The starting design was a nanobody modelled against a largely helical face of a bacterial HPr family phosphocarrier protein, which it met with all three CDRs and part of its framework.

Target sequence: MVSKTFTIQNKYGIHARPARLIVETAVQFKSEIHLAKNNEEIDAKSIMGILMLEASKGSELLIKCDGEDEKEALQHMTEVFEKISELTEWEEV

Starting nanobody sequence: QVQLQESGGGLVQPGGSLRLSCAASGTPISSAYLGWYRQAPGKERELVASILSSGSTNYAESVEGRFTISRDNVKNTLYLQMNSLKPEDTAMYYCRDFWSDSWGQGTQVTVSS

Predicted complex (target, then binder):
Amino acid sequence: MVSKTFTIQNKYGIHARPARLIVETAVQFKSEIHLAKNNEEIDAKSIMGILMLEASKGSELLIKCDGEDEKEALQHMTEVFEKISELTEWEEV
Amino acid sequence: QVQLQESGGGLVQPGGSLRLSCAASGTPISSAYLGWYRQAPGKERELVASILSSGSTNYAESVEGRFTISRDNVKNTLYLQMNSLKPEDTAMYYCRDFWSDSWGQGTQVTVSS
């Protein structure tokens, strides 16, 4: 298992569009992929699970990947989260 | 506005090869998160391959080792090299930009003797 923390930087956090990108990246990998916030852990392959985290700007997430492709999964998930944090206010609406 | 145009599909015998192209405009392909999808008759659209802005790639298990996704930043074009083609690879192939959720119109690949 590999993991990394990430702090949400974009104004509107993990709303429907970023959540879709997260799921669509996560489902590409055989590894189990989980996101944790404040002791709540959800399956990153579940759109409803991601939305239920209600991750806002400043939220600290733990990205956990466990499986045969766990390193590649963590790399891809990290890049997606970095892109999400770069979203400007007008790109989010 | 991101626009995507696929080409290079056609009829090929089993074991043959094709290279699909996806010309992109409205986004630098070097910074895009892109993928190839396919849809066979009566089936759902499925991811075949993806490439992140870093250049990291991922492949569906059914095509791994046979297909290669790549890009040409000068031509702003995404490619899918398809080798050792099988009848089950017959499908409409689409390119997609994940960030903008933009799709091309598709190009047909038919693998038949």

Every structure here was computed, and every statement about binding was inferred from those models, with nothing measured. Residues are numbered sequentially along each chain, not by an antibody scheme.

CDR2 lay along the target's Q75, H76 and E79, with L52 packed on the latter two, S54 hydrogen-bonded to E79 and S56 to Q75. The target's Q28 was a hub, hydrogen-bonding to the binder's Y33 and S50 and, through its backbone, to N58, while framework L47 rested against it. Y33, in CDR1, also bonded to the target's T25. In CDR3, W99 covered the target's L21, V80 and K83. Salt bridges joined the binder's E61, R96 and D101 to the target's K30, E24 and R20, respectively.

The first mutant, L52R with S56T and N58S, was a far poorer predicted binder than the parent sequence. It had no reliable docked model, so its contacts could not be read. Arginine put a charge where leucine had packed on the target's H76 and E79, and serine may have been too short to replace the N58 bond to the target's Q28 backbone.

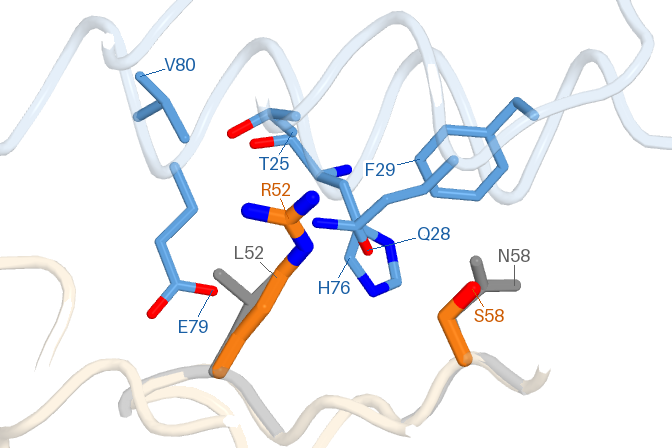
L52R and N58S laid onto the parent's pose near target Q28, F29, H76 and E79, with old side chains gray, new ones orange and target residues blue. Each close-up shows one of several predicted models, with close polar atoms joined by dashes; some don't hold up in repeat predictions, and the text doesn't count them.

With T57I, N58D and D101Y, predicted affinity decreased sharply and the model became uncertain. T57 had only grazed the target's H76, but aspartate lacks the amide donor that N58 probably offered the Q28 backbone, and tyrosine could not keep the salt bridge to the target's R20. Either loss might have mattered.

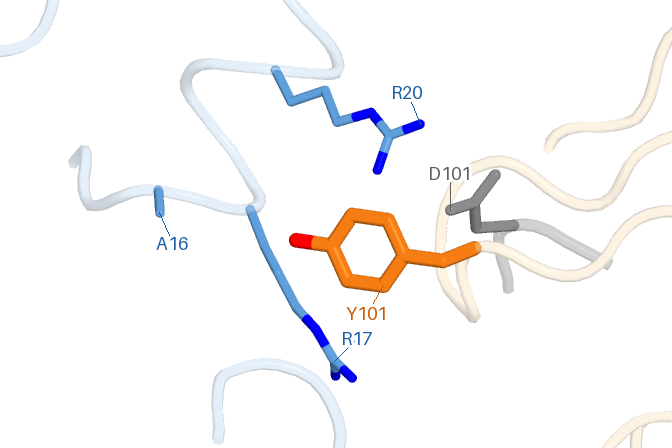
D101Y beside target A16, R17 and R20.

S53L, on its own, was predicted to be very harmful. This CDR2 serine had scarcely touched the target's E79, so the old contacts explained little, and the mutant gave no trustworthy pose. Possibly the loop needed a small or polar residue so close to a carboxylate.

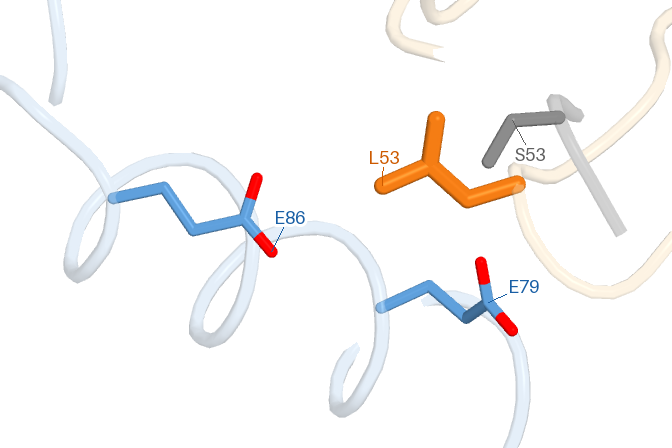
S53L with target E79 and E86.

T57V was predicted to be harmless, though no improvement, and was not kept. Where threonine had brushed the target's H76, valine made a backbone hydrogen bond to it. The two side chains have nearly the same shape, and the hydroxyl seemed dispensable.

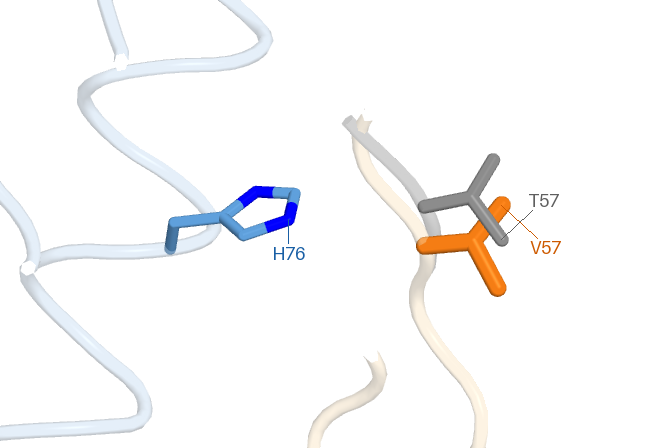
T57V next to target H76.

The mutant carrying S50Q, S56L and N58L came out far behind in the prediction and could not be placed with confidence. The leucines removed the polar groups that had bonded to the target's Q75 and Q28 backbone, while glutamine may have been too long for the gap between binder position 50 and Q28.

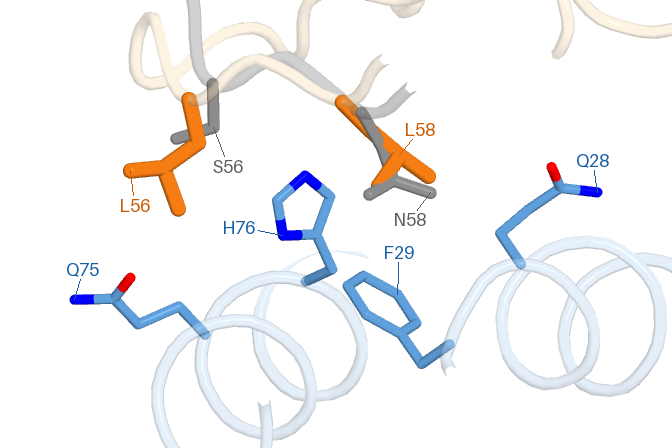
N58L and S56L with target Q28, F29, Q75 and H76.

Combining L52K, R96Y and F98L also gave a much poorer predicted binder, with no dependable pose. F98 had made only glancing contacts, but lysine changed the packing residue of CDR2 and tyrosine gave up the salt bridge to the target's E24. Relieving the like-charge approach of R96 to the target's R20 apparently did not compensate.

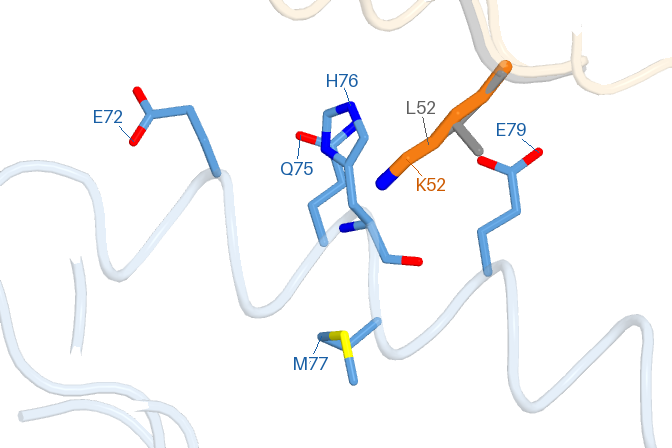
L52K overlaid on the parent's pose near target Q75, H76 and E79.

W99Y increased predicted affinity, and this mutant became the parent sequence. Tyrosine kept the backbone hydrogen bond to the target's R17 and the packing on L21 and K83, but no longer reached V80. In the new model, the binder's Y33 packed on L21 and V80, and F98 on L21. The smaller ring may have let its aromatic neighbours settle onto this hydrophobic patch.

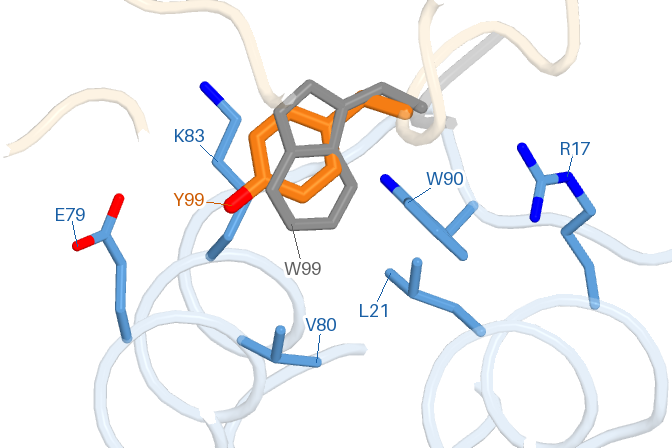
W99Y among target R17, L21, V80, K83 and W90.

S56G left predicted affinity about unchanged and was set aside. The hydrogen bond to the target's Q75 disappeared, leaving glycine in faint contact with Q75 and H76, while the binder's L52 gained packing on Q75. That packing may have offset the loss, or the bond may have been worth little.

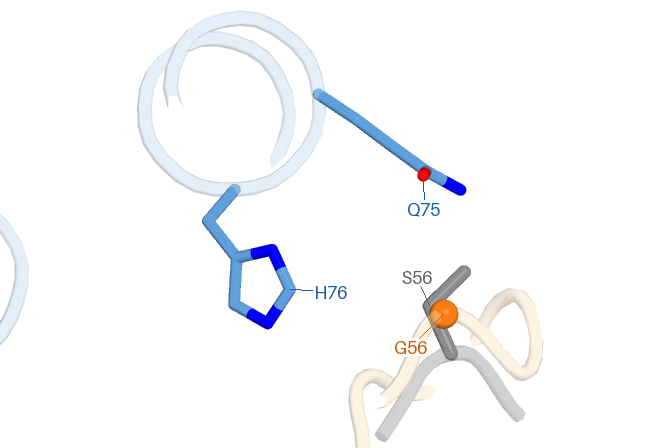
S56G beside target Q75 and H76.

Y99T came out far behind the parent sequence in the prediction, without a credible docking arrangement. Threonine retains a hydroxyl but has no ring to spread across the target's L21 and the aliphatic stem of K83. Since both tryptophan and tyrosine had been accommodated, a broad aromatic surface appeared to matter here.

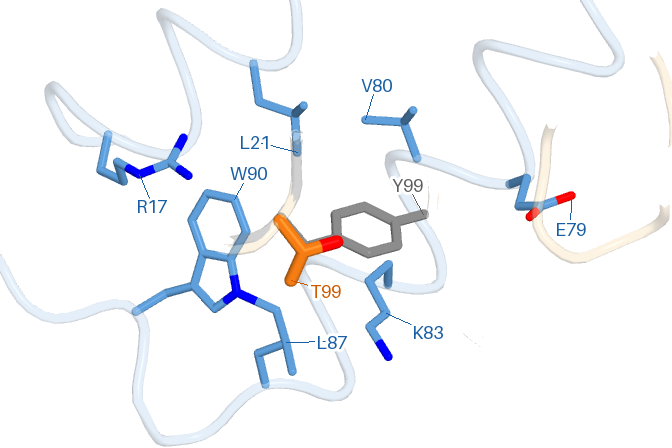
Y99T superposed on the parent's pose, facing target R17, L21 and K83.

Together, S56D, F98M and S100Y were predicted to be strongly harmful, and the complex was poorly defined. Methionine replaced the ring lying on the target's L21, tyrosine added bulk where serine had just reached R17, and aspartate brought a negative charge toward an already acidic helix. Their effects could not be separated.

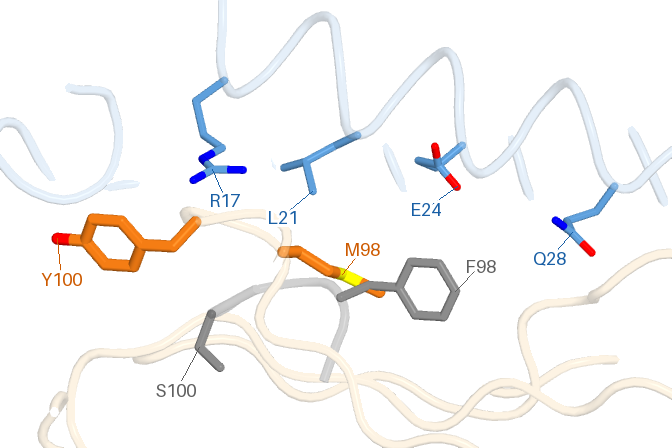
F98M and S100Y with target R17, L21, E24 and Q28.

Predicted affinity fell steeply with Y33E, L52M and S54F, which yielded no convincing pose. Y33 had combined packing on the target's L21 and V80 with hydrogen bonds to T25 and Q28, a double role that glutamate would fill poorly. Phenylalanine also removed the S54 hydroxyl that had bonded to the target's E79.

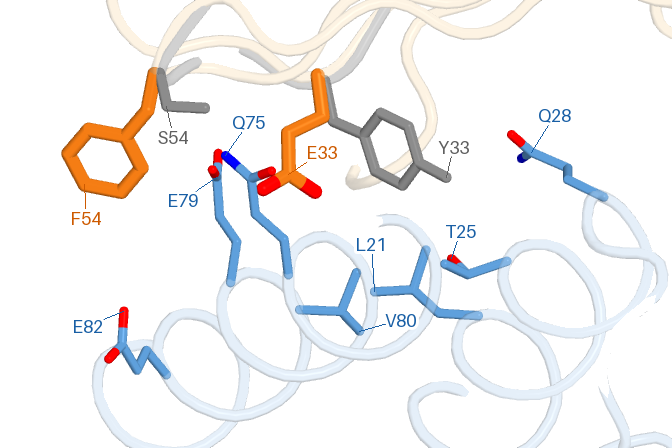
Y33E and S54F set onto the parent's pose, with target L21, T25, Q28, E79 and V80.

The S50Q, R96L and Y99V mutant was a far poorer predicted binder, again of uncertain placement. It altered the serine bonded to the target's Q28, removed the charge paired with E24 and took the ring off L21 and K83. Any of these could have contributed.

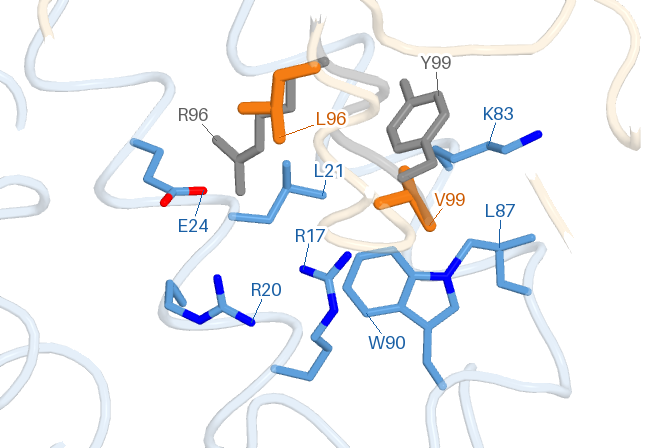
Y99V and R96L laid onto the parent's pose near target L21, E24 and K83.

R96D alone decreased predicted affinity greatly, leaving no reliable model of the complex. It replaced the salt-bridge partner of the target's E24 with a short side chain of the same charge as E24. The nearby target R20 might have suited an aspartate, but the result suggested that pairing with E24 mattered more.

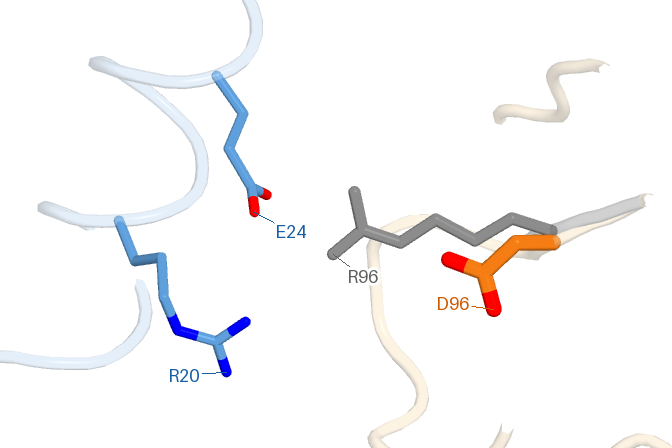
R96D overlaid on the parent's pose with target R20 and E24.

S100T came out level with the parent sequence in the prediction and was not adopted. Serine had been at the very edge of the target's R17, and threonine made no persistent target contact, as might be expected of a peripheral position.

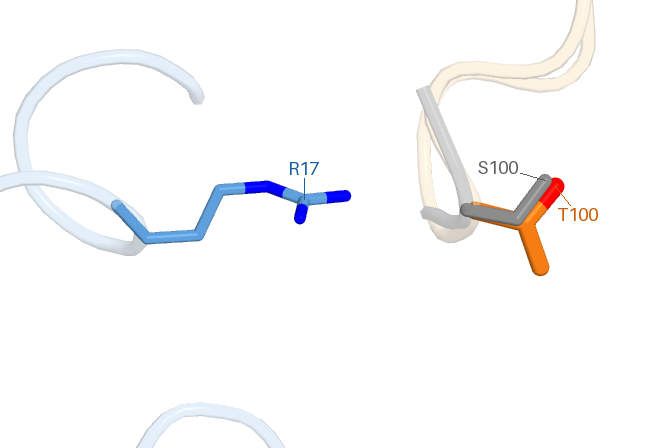
S100T near target R17.

S56N, F98E and Y99F made a much poorer predicted binder that would not dock with any certainty. Glutamate placed a charge where F98 had packed on the target's L21, close to the acidic E24, which was a plausible cause. The mutant therefore could not show whether Y99 needed its hydroxyl.

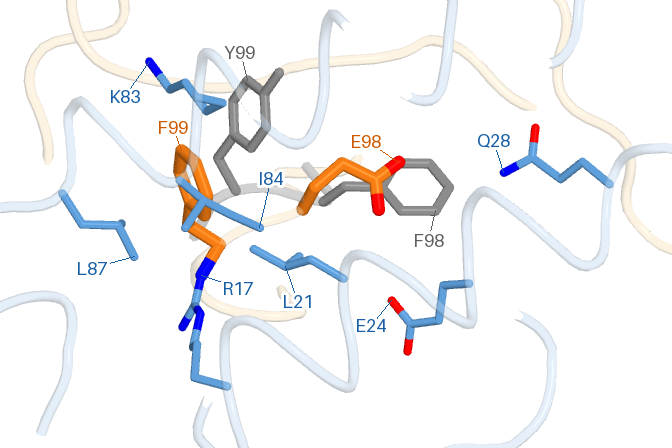
Y99F and F98E with target R17, L21, E24 and K83.

The mutant with L52I, S56G and S100T came out ahead in the prediction, and all three substitutions passed into the parent sequence. Isoleucine packed on the target's Q75 as well as H76 and E79, and the binder's Y33 gained packing on T25. Glycine again gave up the Q75 hydrogen bond, and T100 stayed clear of the target. Because S56G and S100T had each been neutral alone, the branched isoleucine was a likely contributor, but it was never tested singly, and leucine too had reached Q75 once G56 was present.

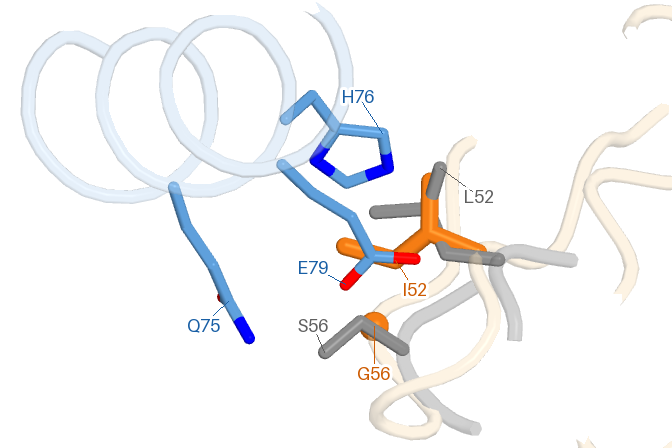
L52I and S56G against target Q75, H76 and E79.

I52A was predicted to be severely harmful. Alanine still touched the target's H76 but lost Q75 and E79. The binder's S54 also lost its backbone hydrogen bond to E79, and a new one from G56 to H76 did not make up the difference. The larger side chain probably both filled space and held CDR2 in register along the helix.

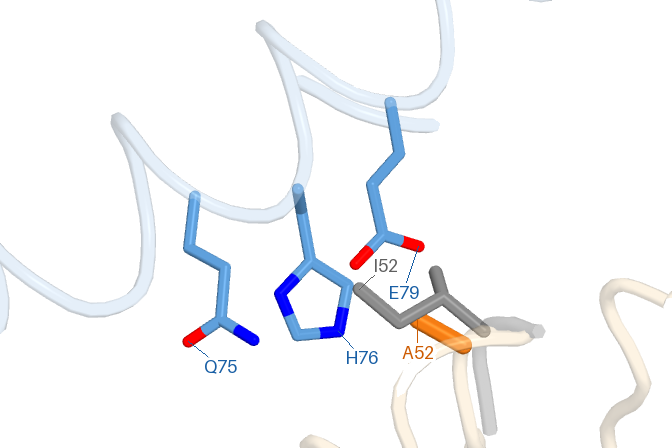
I52A with target Q75, H76 and E79.

With S53K, G56R and T57L, predicted affinity dropped a long way and no pose was well supported. In this parent sequence S53 bonded to the target's E79 through both backbone and side chain, while G56 and T57 lay lightly against the helix. Positive charges might seem suited to an acidic surface, but the longer side chains may have crowded the loop.

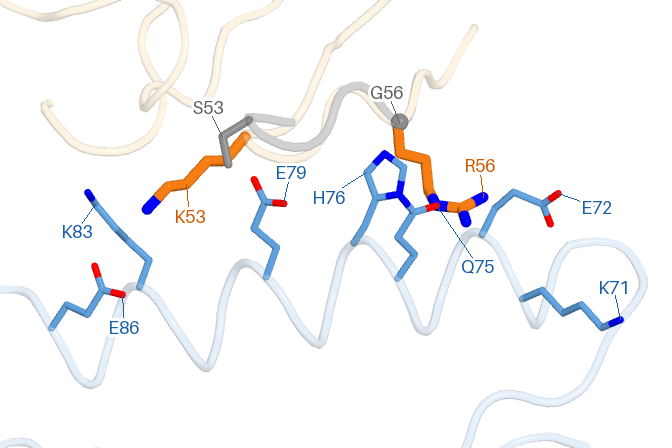
G56R and S53K superposed on the parent's pose near target E72, Q75, H76 and E79.

The best design overall carried L52I, S56G, W99Y and S100T. It was a far better predicted binder than the starting design, although its modelled interface was only moderately confident.

Final nanobody sequence: QVQLQESGGGLVQPGGSLRLSCAASGTPISSAYLGWYRQAPGKERELVASIISSGGTNYAESVEGRFTISRDNVKNTLYLQMNSLKPEDTAMYYCRDFYTDSWGQGTQVTVSS

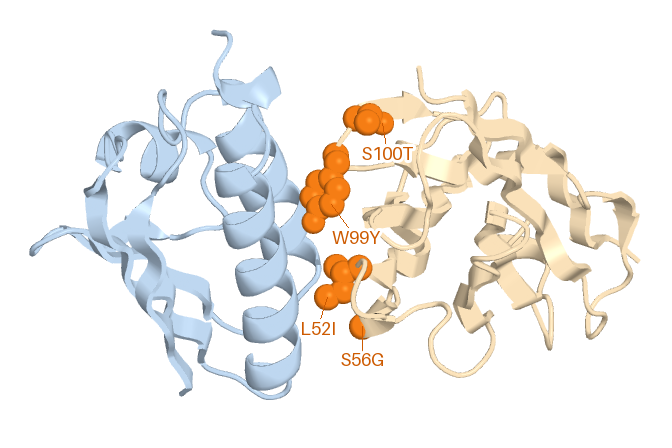
The final complex, with the target pale blue, the binder pale orange and the side chains that differ from the start as orange spheres.

Against this target, the predictions favored aromatic residues over the L21, V80 and K83 patch, with tyrosine best of those tried at binder position 99 and Y33 and F98 alongside it. They favored a medium-sized aliphatic residue at position 52 against the target's Q75, H76 and E79, followed by small polar residues, S53 and S54, to bond with E79. Arginine at position 96 suited the target's E24. The binder's Y33, L47, S50 and N58 around the target's Q28, and its E61 opposite K30, persisted throughout the retained designs, though none was tested alone. Binder positions 56, 57 and 100 tolerated small, conservative changes. The changes to avoid, on these predictions, were cutting down the side chain at 52 or the ring at 99, putting a bulky hydrophobic residue at 53, and reversing the charge at 96.